The nanobody covered a patch of helices and connecting loops on an arsenate reductase-like glutaredoxin family protein from Lacinutrix venerupis, where a tyrosine and aliphatic side chains lay among polar and charged groups. All structures and outcomes described here were computed and remain unverified by experiment.

Target sequence: MNTMVTNEKETVLYYNSETSLGKQSLPYTESSQQSIKTIDVSKTKITGTEWANITSKLNITISELVDQDHPDYKKNYGDAVNLSEDDWIKILTANPETLSYSILVVNKDFHLIKSPSQIAKLLEKEDSNFDARNKD

Starting nanobody: QVQLQESGGGLVQPGGSLRLSCAASGSTDNIIKMGWYRQDPGKGRELVALILSGGGTNYAGSVKGRFTISRDNAKNTVYLEMSSLKPEDTAVYYCNALGIGESGNVEEFWGQGTQVTVSS

The predicted pose of the binder on its target:
Amino acid sequence: MNTMVTNEKETVLYYNSETSLGKQSLPYTESSQQSIKTIDVSKTKITGTEWANITSKLNITISELVDQDHPDYKKNYGDAVNLSEDDWIKILTANPETLSYSILVVNKDFHLIKSPSQIAKLLEKEDSNFDARNKD
Amino acid sequence: QVQLQESGGGLVQPGGSLRLSCAASGSTDNIIKMGWYRQDPGKGRELVALILSGGGTNYAGSVKGRFTISRDNAKNTVYLEMSSLKPEDTAVYYCNALGIGESGNVEEFWGQGTQVTVSS
């Protein structure tokens, strides 16, 4: 976790590589000065507990993250009504390919990413802070 | 592994009622939804009704107001109460379940089917 060089703060990008936004999100992490953990939710298991924590930190409902027009959503759930939050958590856990947006975590702050430019701004600001922290 | 066992099918006159049951057994802890599909000979399976473990439901338009799906979570059993049955409801009814396996993969399970025949 900590090193003699710096007290590293983990920056994490959750993205869906099956979406245009997800594909466009990833290159911004590769140009940053920081080591950024990337999690492709379409290929990596994210637990229901982790999804609940993410949405709590974003102060949103989990349904706001779900693309209800996605073919897999329509196949499995159709136009289901009266879904509980537990239902939404289980849906996103089972069908993470329905994630509509990227999520960037910087200094333990969670950001809902609706456009790639938001990532650039957040990482540019963090790169400046990173440089300041590393100076004697 | 999840096994699904349907029961309650049979022959009934138009306007009649039937109750289908589907009991899930085996590795049932992570079942997300259960439901019923039906199939006419030579056609694909069509959704009839589904219920999510948290209570969300969906019904085919042709059965709304006549069929009711419900779930007993303690028994991992879903029920389809069918009323005002029509000859057009004649089909093989299949129980379906969607669950998350231990590795996080989505798994789909089907029962063997139960015949419902609505005829005078």

Residues are numbered sequentially along each chain, not by an antibody scheme. Each round made substitutions in the template, the best binder so far, and they were carried forward only where stated.

Round 1 combined G54N in CDR2 with L98I in CDR3. The G54 backbone had hydrogen-bonded to target S84 and D87, while L98 had rested against target N76 and Y77. The pair sharply lowered predicted affinity, and no reliable pose emerged. Asparagine may have distorted the glycine-rich turn, though branched isoleucine could also have fitted poorly.

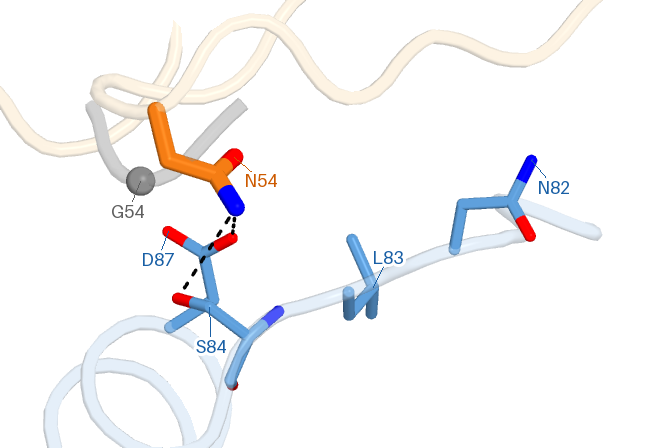
G54N is shown near target S84 and D87, with the old residue gray, the new one orange and target residues blue. In every panel, a dashed line is a polar contact in that particular model; the discussion ignores those that don't recur across predictions.

Round 2 made S53I and G56E in CDR2. S53 had hydrogen-bonded to target K90, and the G56 backbone to target D87. In the model, these substitutions seemed highly unfavorable to binding. The pose was uncertain, but isoleucine lacks serine's hydroxyl, and glutamate may have repelled the aspartate.

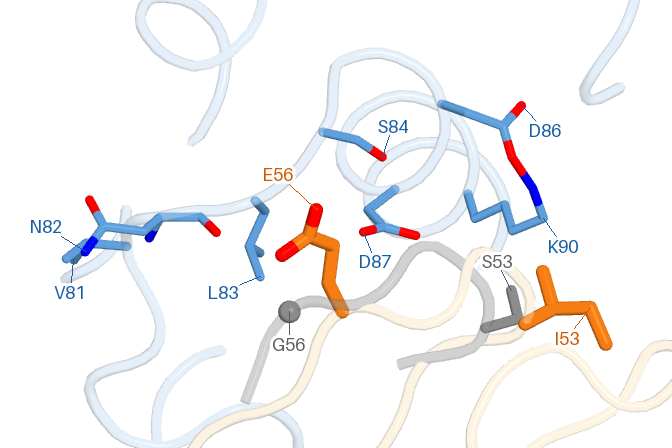
S53I and G56E are shown near target D87 and K90.

Round 3 paired I32P in CDR1 with G56A. I32 had grazed target Y77, K90 and A94, while G56 had bonded to target D87. Under this variant, interaction was predicted to be strongly disfavored, with no dependable pose. Both replacements restrict the backbone, so either could have misshaped its loop.

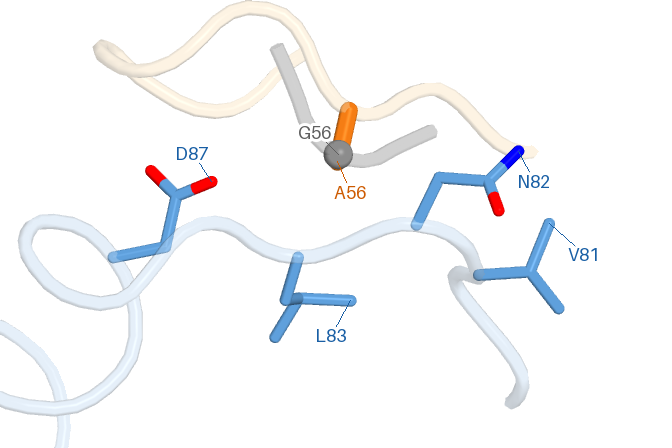
G56A is shown near target V81 and D87.

Round 4 tried L52D with G54N. L52, in CDR2, had nestled against target Y77, D87 and I91, and G54 had bonded to the same aspartate. The changes greatly reduced predicted affinity and left the placement unclear. A carboxylate at position 52 would plausibly sacrifice hydrophobic contact and repel target D87.

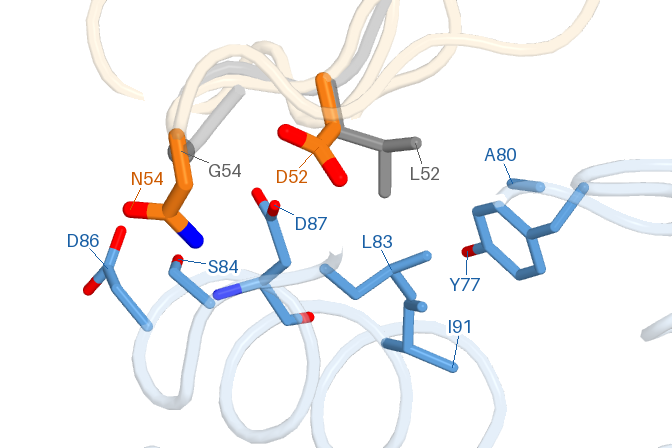
L52D and G54N are overlaid on the template's pose, near target Y77, D87 and I91.

Round 5 introduced T57L in CDR2 and G104S in CDR3. T57 had shared a backbone-to-backbone hydrogen bond with target V81, and G104 had brushed target K45. Placed in the template, the pair seemed inconsequential for predicted binding. S104 leaned on target K45, and L57 kept the bond, presumably because it needed no side-chain atoms.

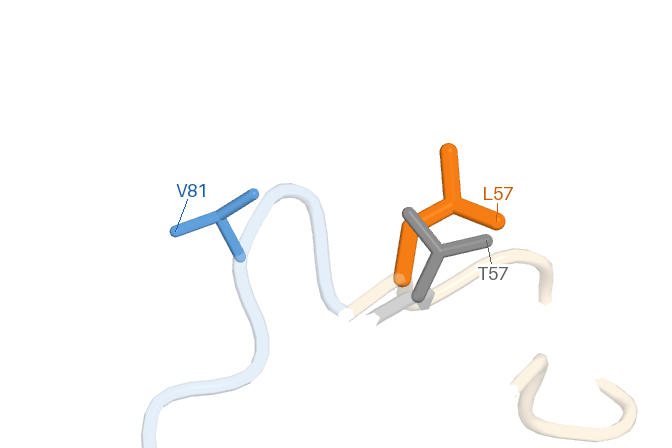
T57L is shown beside target V81.

Round 6 combined L52R and N58G in CDR2. L52 had contacted target Y77, D87 and I91, and N58 target D79 and A80. Modelled interaction was heavily disfavored under this variant, and no clear pose formed. Arginine may have been too long and polar for the leucine's site, while glycine removed a contacting side chain.

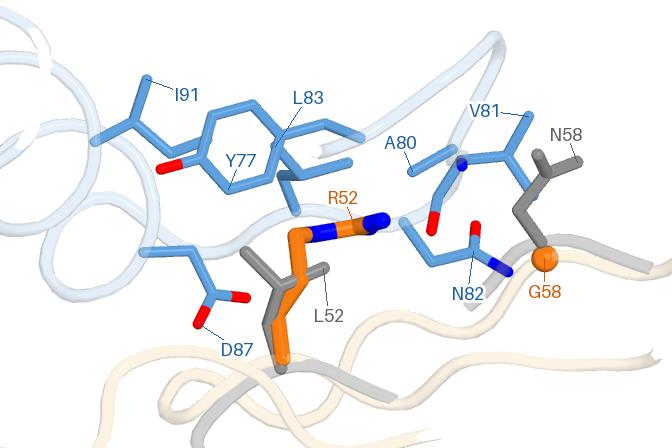
L52R and N58G are overlaid on the template's pose, near target Y77, A80 and D87.

Round 7 made L52I and T57I, changing the leucine against target Y77 and the threonine bonded to target V81. This cut predicted affinity steeply, leaving no trustworthy contacts. Since position 57 had accepted leucine, suspicion fell more on position 52, where isoleucine branches closer to the backbone than the original residue.

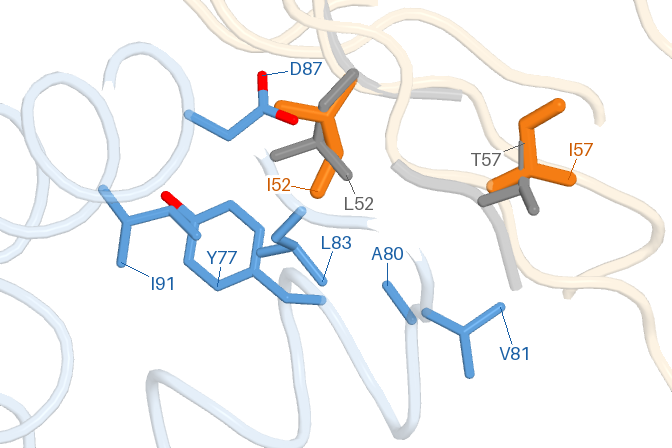
L52I and T57I are shown near target Y77, V81 and I91.

Round 8 joined G56M to T57L, at backbones that had bonded to target D87 and V81, respectively. The combination seemed very unfavorable to modelled binding, and the pose was unresolved. T57L had been tolerated earlier, so methionine crowding the glycine's position was the likelier cause.

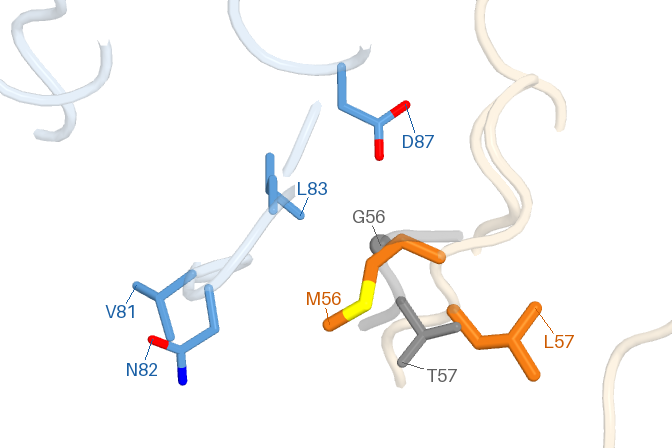
G56M and T57L are shown near target V81 and D87.

Round 9 tested I31A in CDR1 and V106L in CDR3. I31 had skimmed target K90, and V106 had sat against target A94. Under this variant, interaction was predicted to be favored, and it became the template.

A31 made no persistent contact, while L106 still met target A94. Binder L52 traded target I91 for L83, and binder K33 stopped packing against target N76 but kept its hydrogen bond there. The interface may have settled more comfortably, though neither substitution could be credited alone.

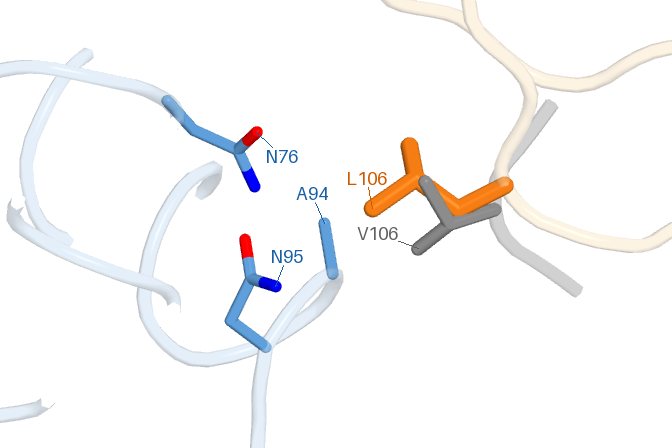
V106L is shown near target N76, A94 and N95.

Round 10 paired L52I with N58K. In the new template, L52 had touched target Y77, L83 and D87, and N58 target D79 and A80. The pair lowered predicted affinity drastically, with no credible pose. Altered branching at position 52 was again a plausible cause, although lysine may have contributed.

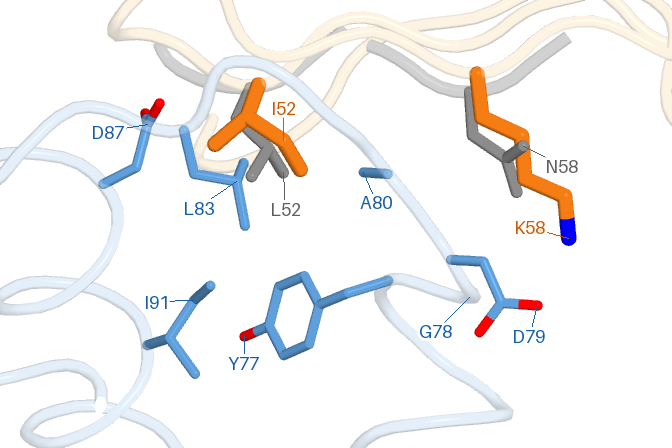
L52I and N58K are shown near target Y77, D79 and L83.

Round 11 combined L52I, at that same site, with N30K in CDR1, where asparagine had only grazed target K90. These seemed deeply unfavorable to computed binding, and placement was again uncertain. L52I had now fared badly with three different partners, suggesting that leucine's shape mattered as well as its hydrophobicity.

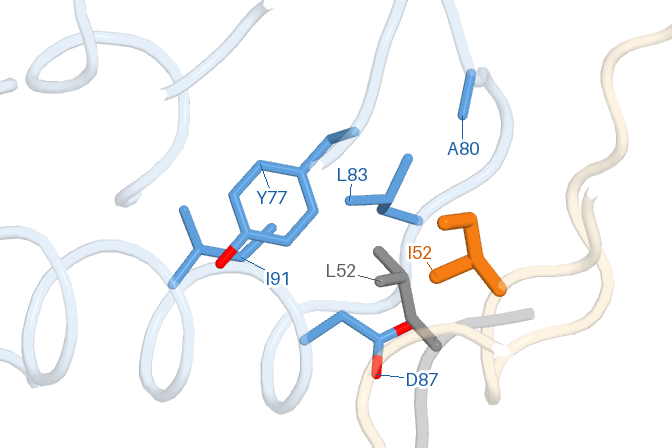
L52I is shown near target Y77, L83 and D87.

Round 12 made L50F in CDR2 and N105P in CDR3. L50 had lain against target Y77, while N105 had no lasting contact. Interaction was expected to be favored under this variant, which became the template. F50 reached both target Y77 and A80, and P105 still had no steady partner. The larger ring may have filled space better, or proline may have stiffened CDR3.

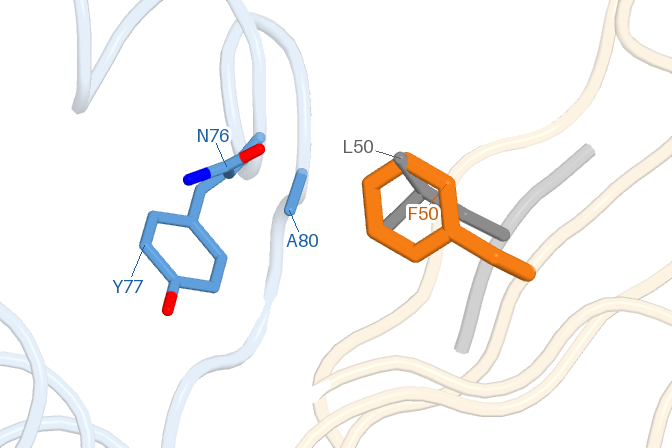
L50F is shown near target Y77 and A80.

Round 13 tried G54N with L106S. G54 had bonded to target S84 and D87, and L106 had covered target A94. The substitutions greatly lowered predicted affinity, and the pose shifted.

N54 bonded to the backbone of target V81 and touched target L83, while S106 formed backbone bonds with target T93 and A94. Binder I32 gained packing, but K33 lost its hydrogen bond, and F50 and L52 lost some contact. The new arrangement apparently could not compensate for the original anchoring.

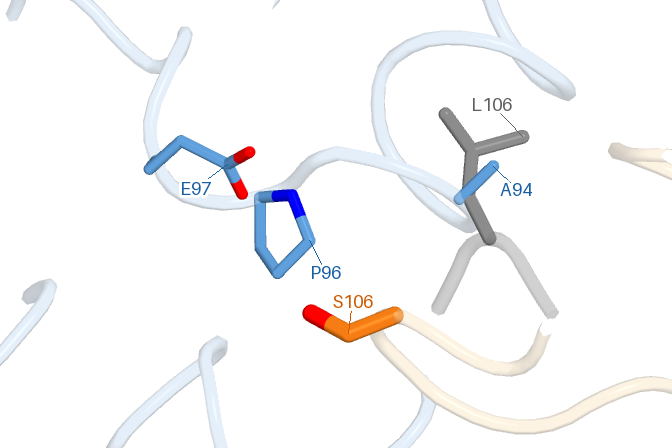
L106S is shown near target A94 and P96, with the template overlaid on the new pose.

Round 14 introduced K33L in CDR1 with S53R. K33 had hydrogen-bonded to the backbone of target N76, and S53 to target K90. In the template, they seemed severely unfavorable to predicted binding, leaving no reliable pose. Leucine's side chain cannot donate a hydrogen bond, and arginine may have repelled the target lysine.

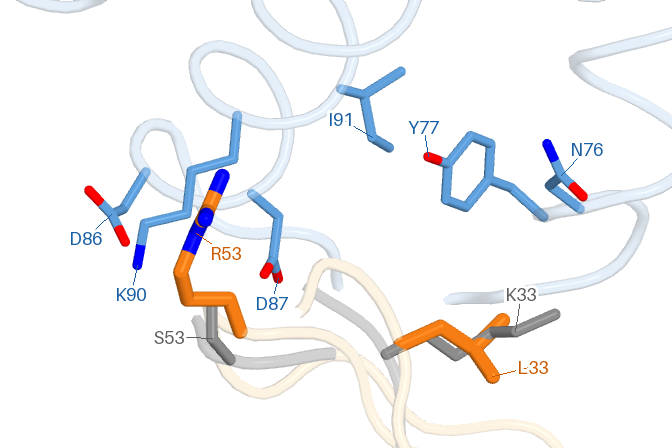
K33L and S53R are overlaid on the template's pose, near target N76 and K90.

Round 15 combined L52A and L98Q. L52 had touched target Y77, L83 and D87, and L98 target N76 and Y77. Computed interaction was strongly disfavored under this variant.

A52 retained only target D87. Q98 hydrogen-bonded to target N76 and Y77, and binder A31 and I100 gained contacts, but binder S53, G54 and G55 lost bonds to target K90, S84 and D87, respectively. Shrinking L52 may have removed the support for that turn.

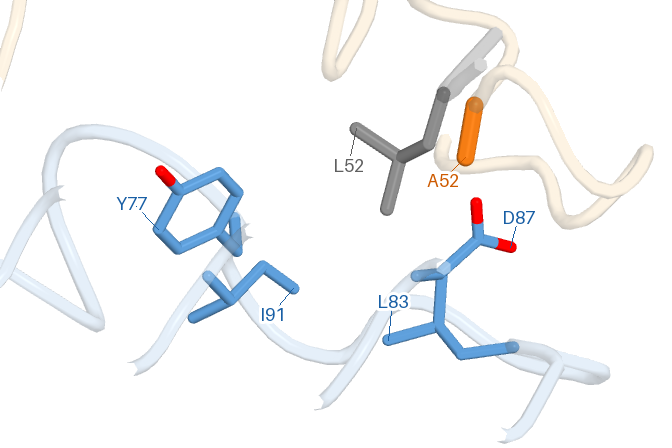
L52A is shown near target Y77, L83 and D87.

Round 16 paired S53R with G104P. S53 had bonded to target K90, and G104 had lightly touched target K45. The pair reduced predicted affinity substantially. R53 lay against target K90 without the hydrogen bond, and P104 met target P96. Replacing a bond with neighboring positive charges was probably costly, though proline could have shared the blame.

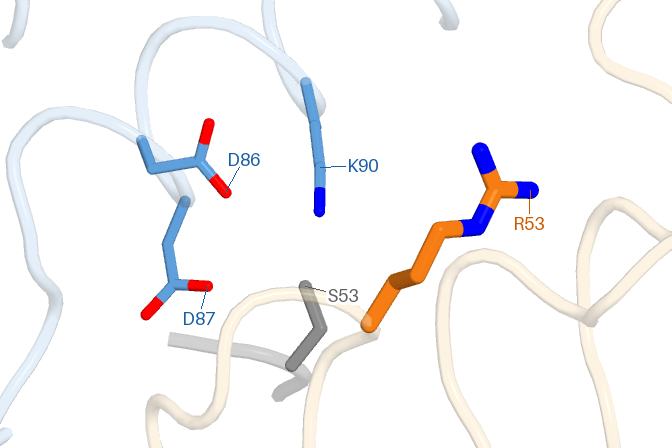
S53R is shown near target D86, D87 and K90.

Round 17 made G54W and G56Y, where both glycine backbones had bonded to target D87. These seemed highly unfavorable to modelled binding. No convincing pose was found, perhaps because the closely fitted turn had no room for aromatic rings.

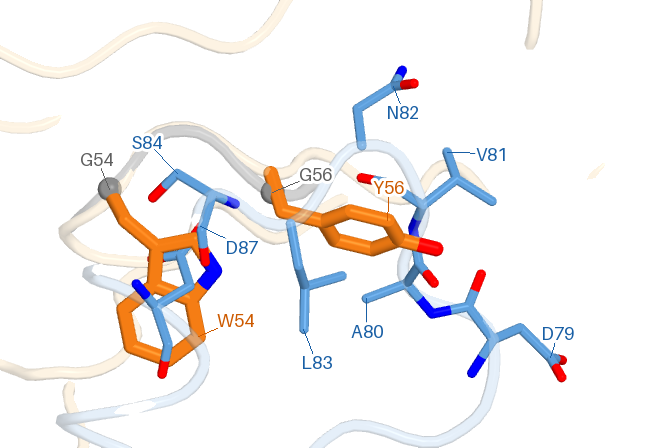
G54W and G56Y are overlaid on the template's pose, near target S84 and D87.

Round 18 tested S53H with G54N. S53 had bonded to target K90, and G54 to target S84 and D87. Under this variant, predicted interaction was greatly disfavored, and the pose was indeterminate. Both replacements can form hydrogen bonds, so polarity alone apparently did not satisfy this turn.

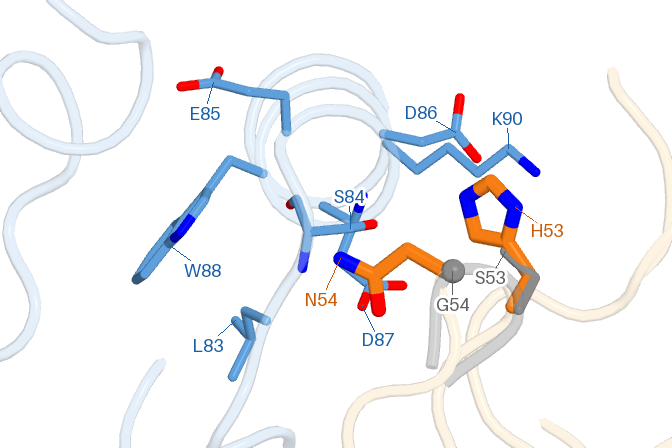
S53H and G54N are overlaid on the template's pose, near target S84, D87 and K90.

The best design was the template from round 12, carrying I31A, L50F, N105P and V106L. It was predicted to bind far better than the starting nanobody, through a confidently modelled interface.

Final sequence: QVQLQESGGGLVQPGGSLRLSCAASGSTDNAIKMGWYRQDPGKGRELVAFILSGGGTNYAGSVKGRFTISRDNAKNTVYLEMSSLKPEDTAVYYCNALGIGESGPLEEFWGQGTQVTVSS

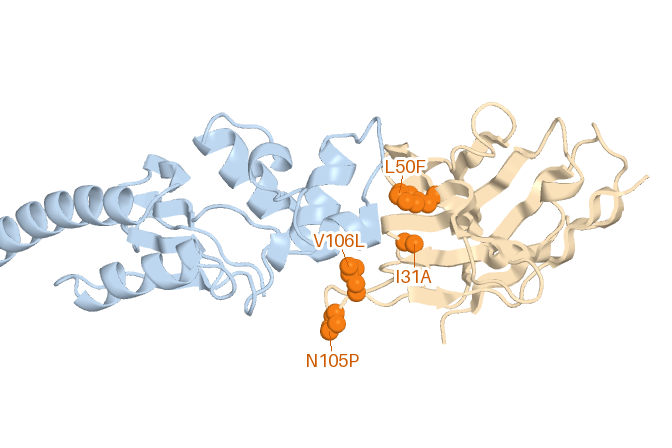
The final complex is shown with the target pale blue, the binder pale orange and the changed side chains as orange spheres.

The predictions favored preserving the center of the binder's CDR2: leucine at 52 against target Y77, L83 and D87, a small hydroxyl at 53 for target K90, and glycines at 54 to 56 offering their backbones to target D87. Every variant touching 52, 53, 54 or 56 fared far worse, although each carried two substitutions. This argued against adding bulk or charge there, or reshaping the leucine.

Around that center, the favored binder kept K33 bonded to target N76, N58 against target A80, and L98 against target N76 and Y77. Position 57 held target V81 through its backbone and tolerated leucine. The predicted gains came with somewhat larger hydrophobic side chains on the flanks, F50 over target Y77 and A80 and L106 over target A94, accompanied by P105 and A31, whose separate contributions remained unknown.